Student: The target is a cystatin domain-containing protein: MAGGWNLKEISSKLPEDVEKGFKEVTQHLVGASYEPVLYAGSQVVAGFNYMIICKQILSDKDATEHLVKLVINVFNEKWSIVDIDEIV

The starting binder is a nanobody: QVQLVESGGGVVQAGGSLRLSCAASGSTDSINRMAWYRQAPGNVRRLVAAILTDNGAINYEDSVRGRFTISRDNAENTVSLQMNSLKPEDTAIYYCNVLIIERPPRAVSKSWGQGTQVTVSS

Here is the predicted structure of the unmutated complex.
């Protein structure tokens, strides 16, 4: 199991600081936009990881939609993307 | 596009050590994260260790913490996994993976290596 995830705070709404981090790492991405659907949990690592289920909307002609798992990290007050995995 | 070449897998006795290496080539300037994953027979592929190039964070799966060390050679775009005190449950195909976020445009993509087999016999 990849570093014990705390799933006890699952919510349709991101915690305030997680929301700021999410916007910081996603708002300038090109080719898609990301809309948070579910805050799934947190994981203690070097800093913290947060798992967020998102709707990904592609910038193609059809505005293709995917459901993705986004993991973001904060370490030394700096947010970064750990992974974006397509669910569907 | 980034191409990944893994090396260093093999067969080793329990308690032994192996060092995996992954060399990235191509458009490597935008690599955001380098990682090792593993897939044991009958299981899903799972993260083992990752190093984030943007903020310097290093992540380990709990079962390898203290035994495995991920490191990156910035000059060569190579990520390594030093695996010590190996156990039979570490037997798996190990995959190198990179997450790429281009600057600009900030497009996101991933690239996978072909995998290298690690077998730990008791």
């Amino acid at each position: 199991m990849a570093g014990g995830w705390n799933l006890k705070e699952i919510s349709s709404k991101l915690p305030e600081d997680v929301e700021k981090g999410f916007k910081e790492v996603t708002q300038h991405l090109v080719g898609a936009s990301y809309e948070p659907v579910l805050y799934a949990g947190s994981q203690v690592v070097a800093g913290f990881n947060y798992m967020i289920i998102c709707k990904q909307i592609l910038s193609d002609k059809d505005a293709t939609e995917h459901l993705v798992k986004l993991v973001i990290n904060v370490f030394n007050e700096k947010w970064s993307i750990v992974d974006i995995d397509e669910i569907v | 596009q980034v191409q990944l070449v893994e090396s260093g897998g093999g067969v080793v006795q329990a308690g032994g050590s192996l060092r995996l290496s992954c060399a990235a080539s191509g458009s490597t300037d935008s690599i955001n994260r380098m990682a090792w994953y593993r897939q044991a027979p009958g299981n899903v592929r799972r993260l083992v260790a990752a190093i984030l190039t943007d903020n310097g964070a290093i992540n380990y799966e709990d079962s390898v913490r203290g035994r495995f060390t991920i490191s990156r050679d910035n000059a060569e775009n190579t990520v390594s996994l030093q695996m010590n005190s190996l156990k039979p449950e570490d037997t798996a195909i190990y995959y190198c993976n990179v997450l790429i976020i281009e600057r600009p445009p900030r497009a996101v993509s991933k690239s996978w290596g072909q995998g290298t087999q690690v077998t730990v016999s008791s």

Where do they meet?

Tutor: Mainly along the target's strands, with each chain numbered sequentially. The binder's CDR2 loop covers target Asn73 to Val82, CDR1 reaches target Ser80 to Asp83, and CDR3 spans target Ile81 to Asp85 and the loop around target Val30. All structures and binding effects here are computed, not measured.

Student: Would I regret ordering a binder with arginine in place of Pro104 and proline in place of Val108?

Tutor: Not really; predicted binding is about unchanged. Pro108 keeps target Leu29 and adds Ile84, while Arg104 only grazes target Val30. The start remains our reference, the design to beat.

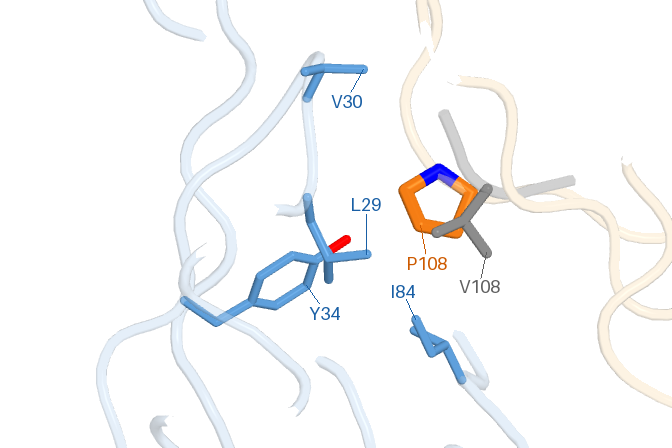
Proline in place of Val108 near target Leu29 and Ile84, with the old side chain gray, the new orange and the target blue. Here and below, any dashes link polar atoms that lie close in one sampled model; the text follows the consensus of the predictions, so the two can differ.

Student: Should I expect isoleucine in place of Thr53, serine in place of Pro104 and glycine in place of Ala107 to change binding?

Tutor: Yes, for the better, by prediction, so this becomes the reference. Contacts don't explain it: position 53 has no steady partner, and the others still just brush target Val30.

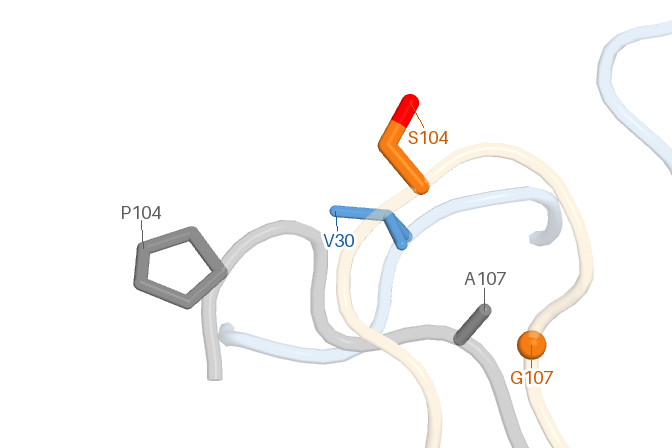
Glycine in place of Ala107 and serine in place of Pro104, near target Val30.

Student: Would glycine in place of Asn32, phenylalanine in place of Ile101 and tryptophan in place of Glu102 keep, gain or lose binding?

Tutor: It is predicted to lose binding. Asn32's hydrogen bond to the backbone of target Ile81 disappears, and Phe101 holds target Ile81 but releases Leu29.

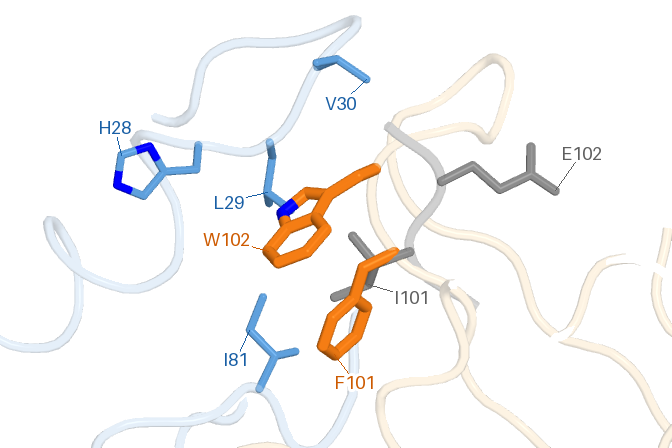
Phenylalanine in place of Ile101 and tryptophan in place of Glu102, near target Leu29, Val30 and Ile81.

Student: How does methionine in place of Arg33, with serine in place of Leu99, stack up against the reference?

Tutor: Far behind, as modelled. Uncharged methionine loses arginine's salt bridge to target Asp83 and hydrogen bond to target Val82's backbone. Little Ser99 no longer reaches target Ile81.

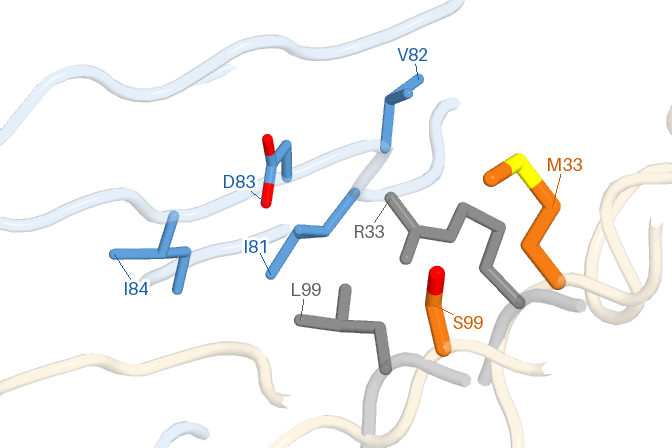
Methionine in place of Arg33 and serine in place of Leu99, near target Ile81 to Ile84.

Student: Would I regret aspartate in place of Asn55 and tyrosine in place of Ser104?

Tutor: Probably; predicted binding is far worse, and the binder cannot be placed reliably. Asn55 hydrogen-bonds to target Asn73 and the Lys78 backbone, so aspartate's lack of a donor may matter.

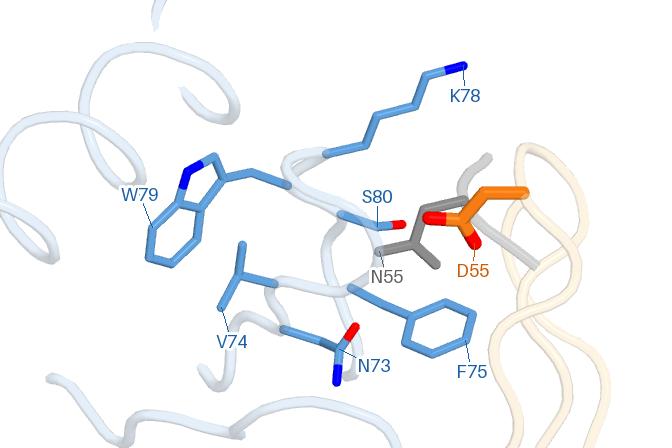
Aspartate in place of Asn55, overlaid on the earlier pose near target Asn73 and Lys78.

Student: Should isoleucine in place of Leu52, glutamine in place of Asn55 and leucine in place of Ile58 leave binding intact?

Tutor: No, expect a large change for the worse. Glutamine loses both of Asn55's hydrogen bonds, perhaps because it is too long. Ile52 trades target Val82 for Ser80.

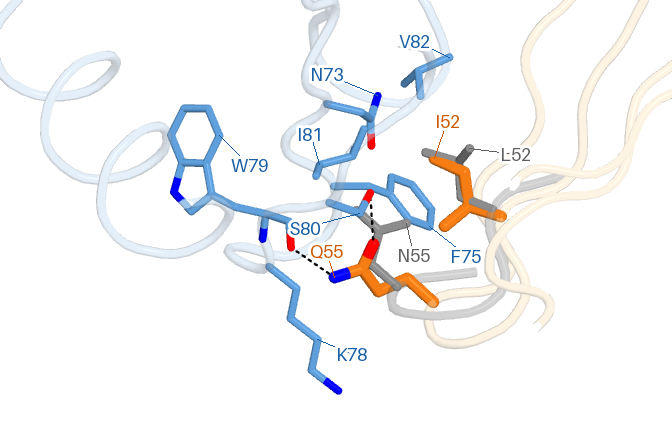
Glutamine in place of Asn55 and isoleucine in place of Leu52, near target Asn73, Lys78 and Val82.

Student: Is binding kept, gained or lost with threonine in place of Asp54, valine in place of Ile101 and alanine in place of Val108?

Tutor: Gained, by prediction, and all three swaps enter the reference. Thr54 rests against target Ser80, which aspartate only skims. Val101 adds target Ile84 to Leu29 and Ile81, and Ala108 retains target Ile84. Smaller side chains may fit this hydrophobic patch better.

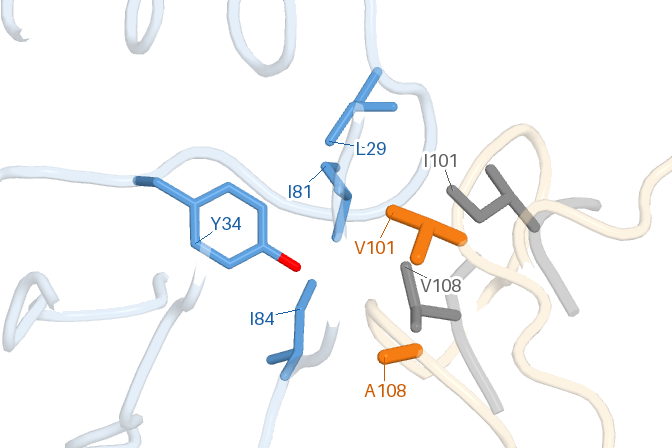
Valine in place of Ile101 and alanine in place of Val108, near target Leu29, Ile81 and Ile84.

Student: How do leucine in place of Ile58, phenylalanine in place of Leu99 and threonine in place of Pro105 compare?

Tutor: Far behind in predicted binding. Phe99 spreads from target Asp83 across Ile81 to Ile84, but binder Arg33 and Asn55 lose their hydrogen bonds to the target's backbone. Extra packing apparently cannot compensate.

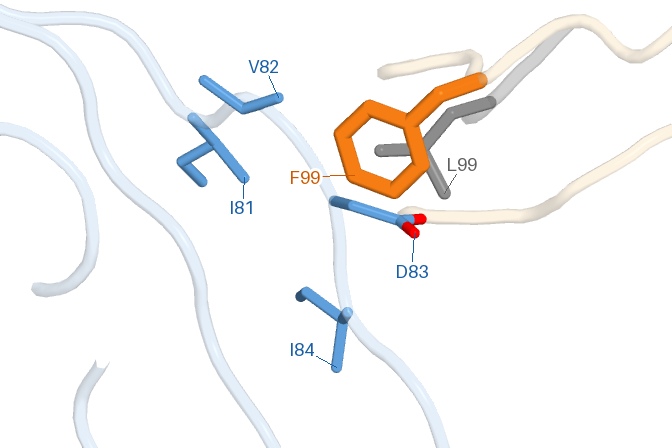
Phenylalanine in place of Leu99, near target Ile81 to Ile84.

Student: Would I regret valine in place of Arg33, phenylalanine in place of Val101 and aspartate in place of Arg106?

Tutor: Probably; computed binding falls sharply. Arg33's bonds vanish and the binder sits differently, with Phe101 against another surface, including target Leu7, Leu38 and Met51.

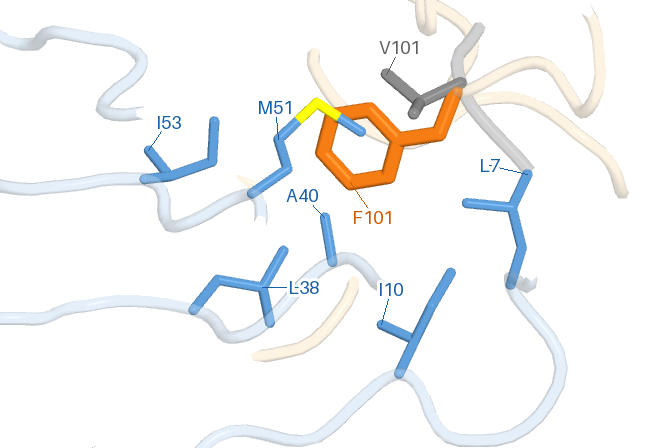
Phenylalanine in place of Val101 near target Leu7, Leu38 and Met51, with the old binder overlaid on the new pose.

Student: Should isoleucine in place of Ala57, lysine in place of Asn59 and tyrosine in place of Ala108 change binding?

Tutor: Yes, much for the worse, as modelled. Lys59 gives up asparagine's hydrogen bond to target Asn49 and packing against Val45. Ile57 adds target Ala46, while Tyr108 stays on target Ile84.

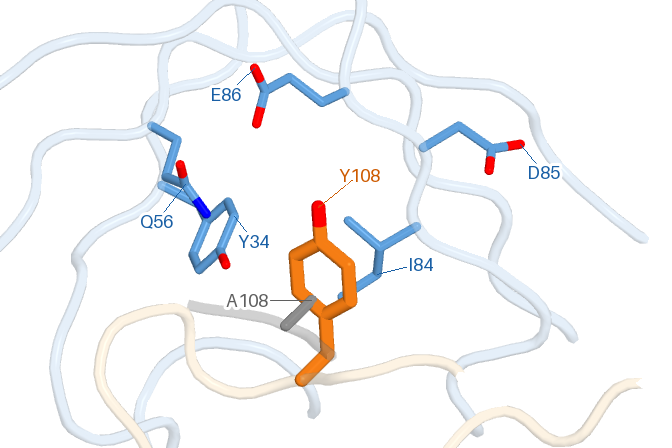
Tyrosine in place of Ala108, near target Tyr34 and Ile84.

Student: Would glycine in place of Thr54 and arginine in place of Ser104 keep, gain or lose binding?

Tutor: A large loss is predicted. Gly54 scarcely reaches target Ser80, Arg104 finds no firm partner, and binder Val101 slips off target Ile81 and Ile84.

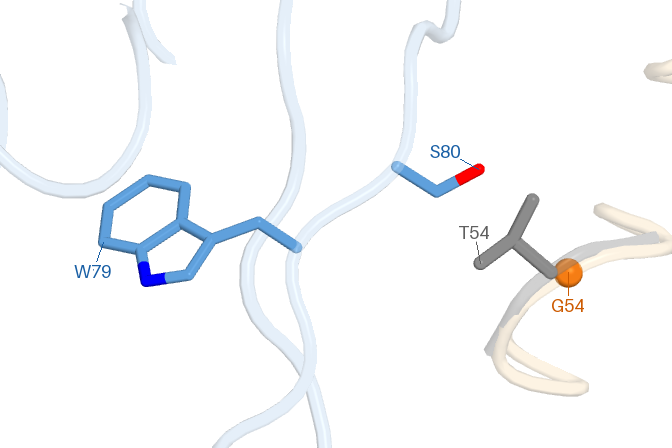
Glycine in place of Thr54, near target Trp79 and Ser80.

Student: How does lysine in place of Arg103, with alanine in place of Gly107, stack up?

Tutor: Behind, by prediction. Position 103 has little contact to lose, but Gly107's backbone hydrogen bond to target Tyr34 goes. Glycine may permit a loop shape that alanine resists.

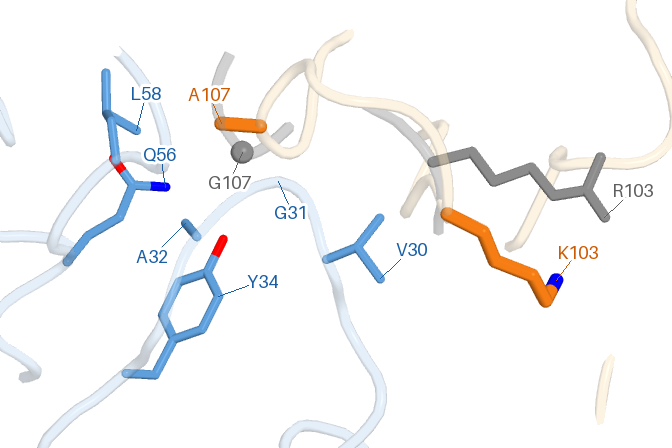
Alanine in place of Gly107 and lysine in place of Arg103, near target Val30 and Tyr34.

Student: Would I regret asparagine in place of Thr54, lysine in place of Leu99 and alanine in place of Gly107?

Tutor: Probably; expected binding is far worse. Lys99 gains a salt bridge to target Asp83 while binder Arg33 loses its own, suggesting competition. Ala107 leaves target Tyr34.

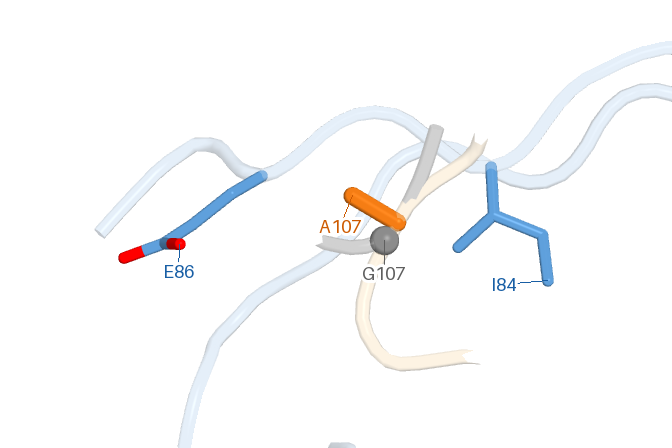
Alanine in place of Gly107 near target Ile84 and Glu86, with the old binder overlaid on the new pose.

Student: Should lysine in place of Arg33, threonine in place of Leu99 and serine in place of Gly107 leave binding intact?

Tutor: No, this step is predicted to weaken it greatly. Despite its charge, Lys33 makes neither of arginine's bonds here. Thr99 loosens from target Asp83, and Ser107 loses target Tyr34.

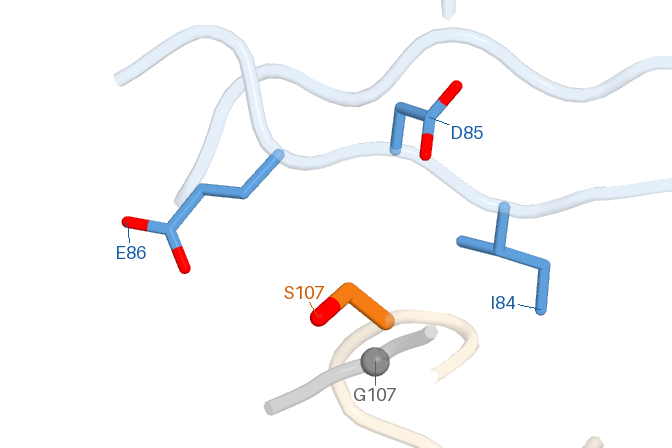
Serine in place of Gly107 near target Ile84 to Glu86, with the old binder overlaid on the new pose.

Student: Would glycine in place of Thr54 and proline in place of Ser104 keep, gain or lose binding?

Tutor: A gain is predicted, making this the reference. Pro104 settles against target Val30 and Gly31, which serine only brushes, and binder Glu102 hydrogen-bonds to target Val30's backbone, though Gly107's bond goes. The earlier Gly54 variant differs only by arginine at 104, so proline accounts for the gap between them, perhaps by stiffening the loop.

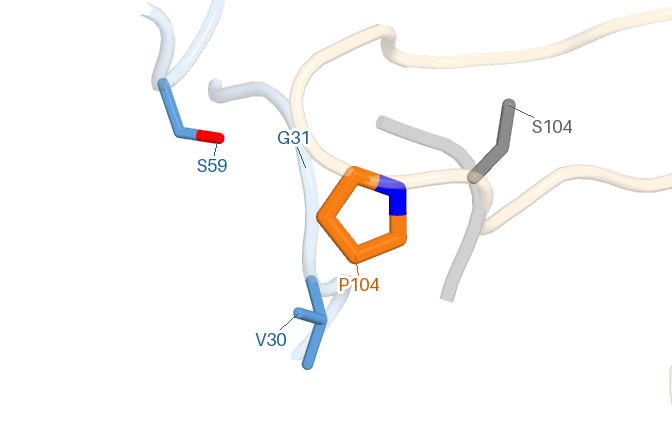
Proline in place of Ser104 near target Val30 and Gly31, with the old binder overlaid on the new pose.

Student: How do glutamate in place of Val101, aspartate in place of Gly107 and isoleucine in place of Lys110 compare?

Tutor: Far behind by prediction, with no trustworthy placement. Plausibly, charge suits Val101's hydrophobic patch poorly, and isoleucine cannot replace Lys110's salt bridges to target Asp83 and Asp85.

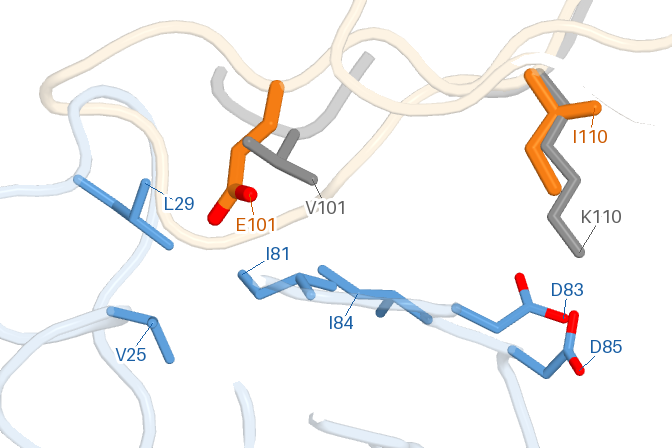
Glutamate in place of Val101 and isoleucine in place of Lys110, overlaid on the earlier pose near target Ile81, Asp83 and Asp85.

Student: Would I regret lysine in place of Arg33, isoleucine in place of Pro105 and aspartate in place of Gly107?

Tutor: Probably; modelled binding drops steeply. Lys33 keeps arginine's bonds this time, so CDR3 may be responsible: Ile105 loses target Asp60, and Asp107 loses glycine's light contacts around target Tyr34.

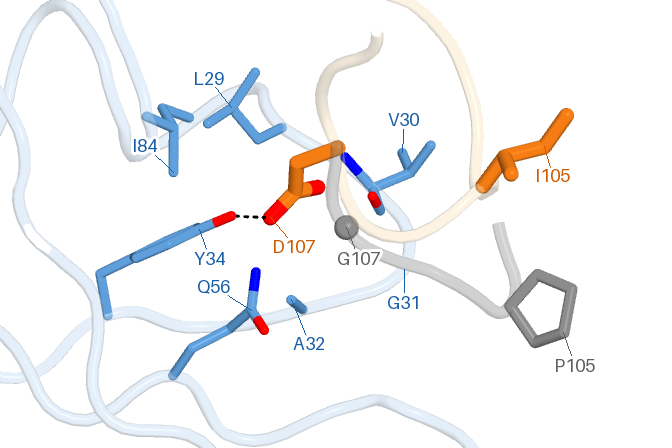
Aspartate in place of Gly107 and isoleucine in place of Pro105, near target Val30 and Tyr34.

Student: Which design comes out best?

Tutor: The one carrying Ile53, Gly54, Val101, Gly107 and Ala108, with Pro104 restored. It is predicted to bind far better than the start: QVQLVESGGGVVQAGGSLRLSCAASGSTDSINRMAWYRQAPGNVRRLVAAILIGNGAINYEDSVRGRFTISRDNAENTVSLQMNSLKPEDTAIYYCNVLIVERPPRGASKSWGQGTQVTVSS

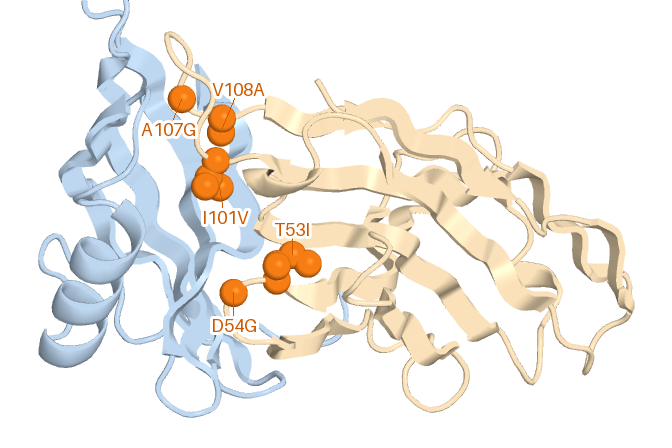
The final complex, with the target pale blue, the binder pale orange and side chains differing from the start as orange spheres.

Student: What does this target want from a binder?

Tutor: The predictions favor Arg33 and Lys110 facing target Asp83, with Lys110 also reaching target Asp85. They favor short amides, Asn55 and Asn59, hydrogen-bonding to target Asn73 and Asn49, and modest hydrophobic side chains along the strands: Leu52, Leu99, Val101 and Ala108. Beside the target's Val30 loop, they prefer Pro104 and Gly107.

They argue against replacing those polar anchors, putting aromatic or charged residues at binder positions 99 and 101, or adding a side chain at 107. Because the swaps come in groups, most single-position preferences remain inferences.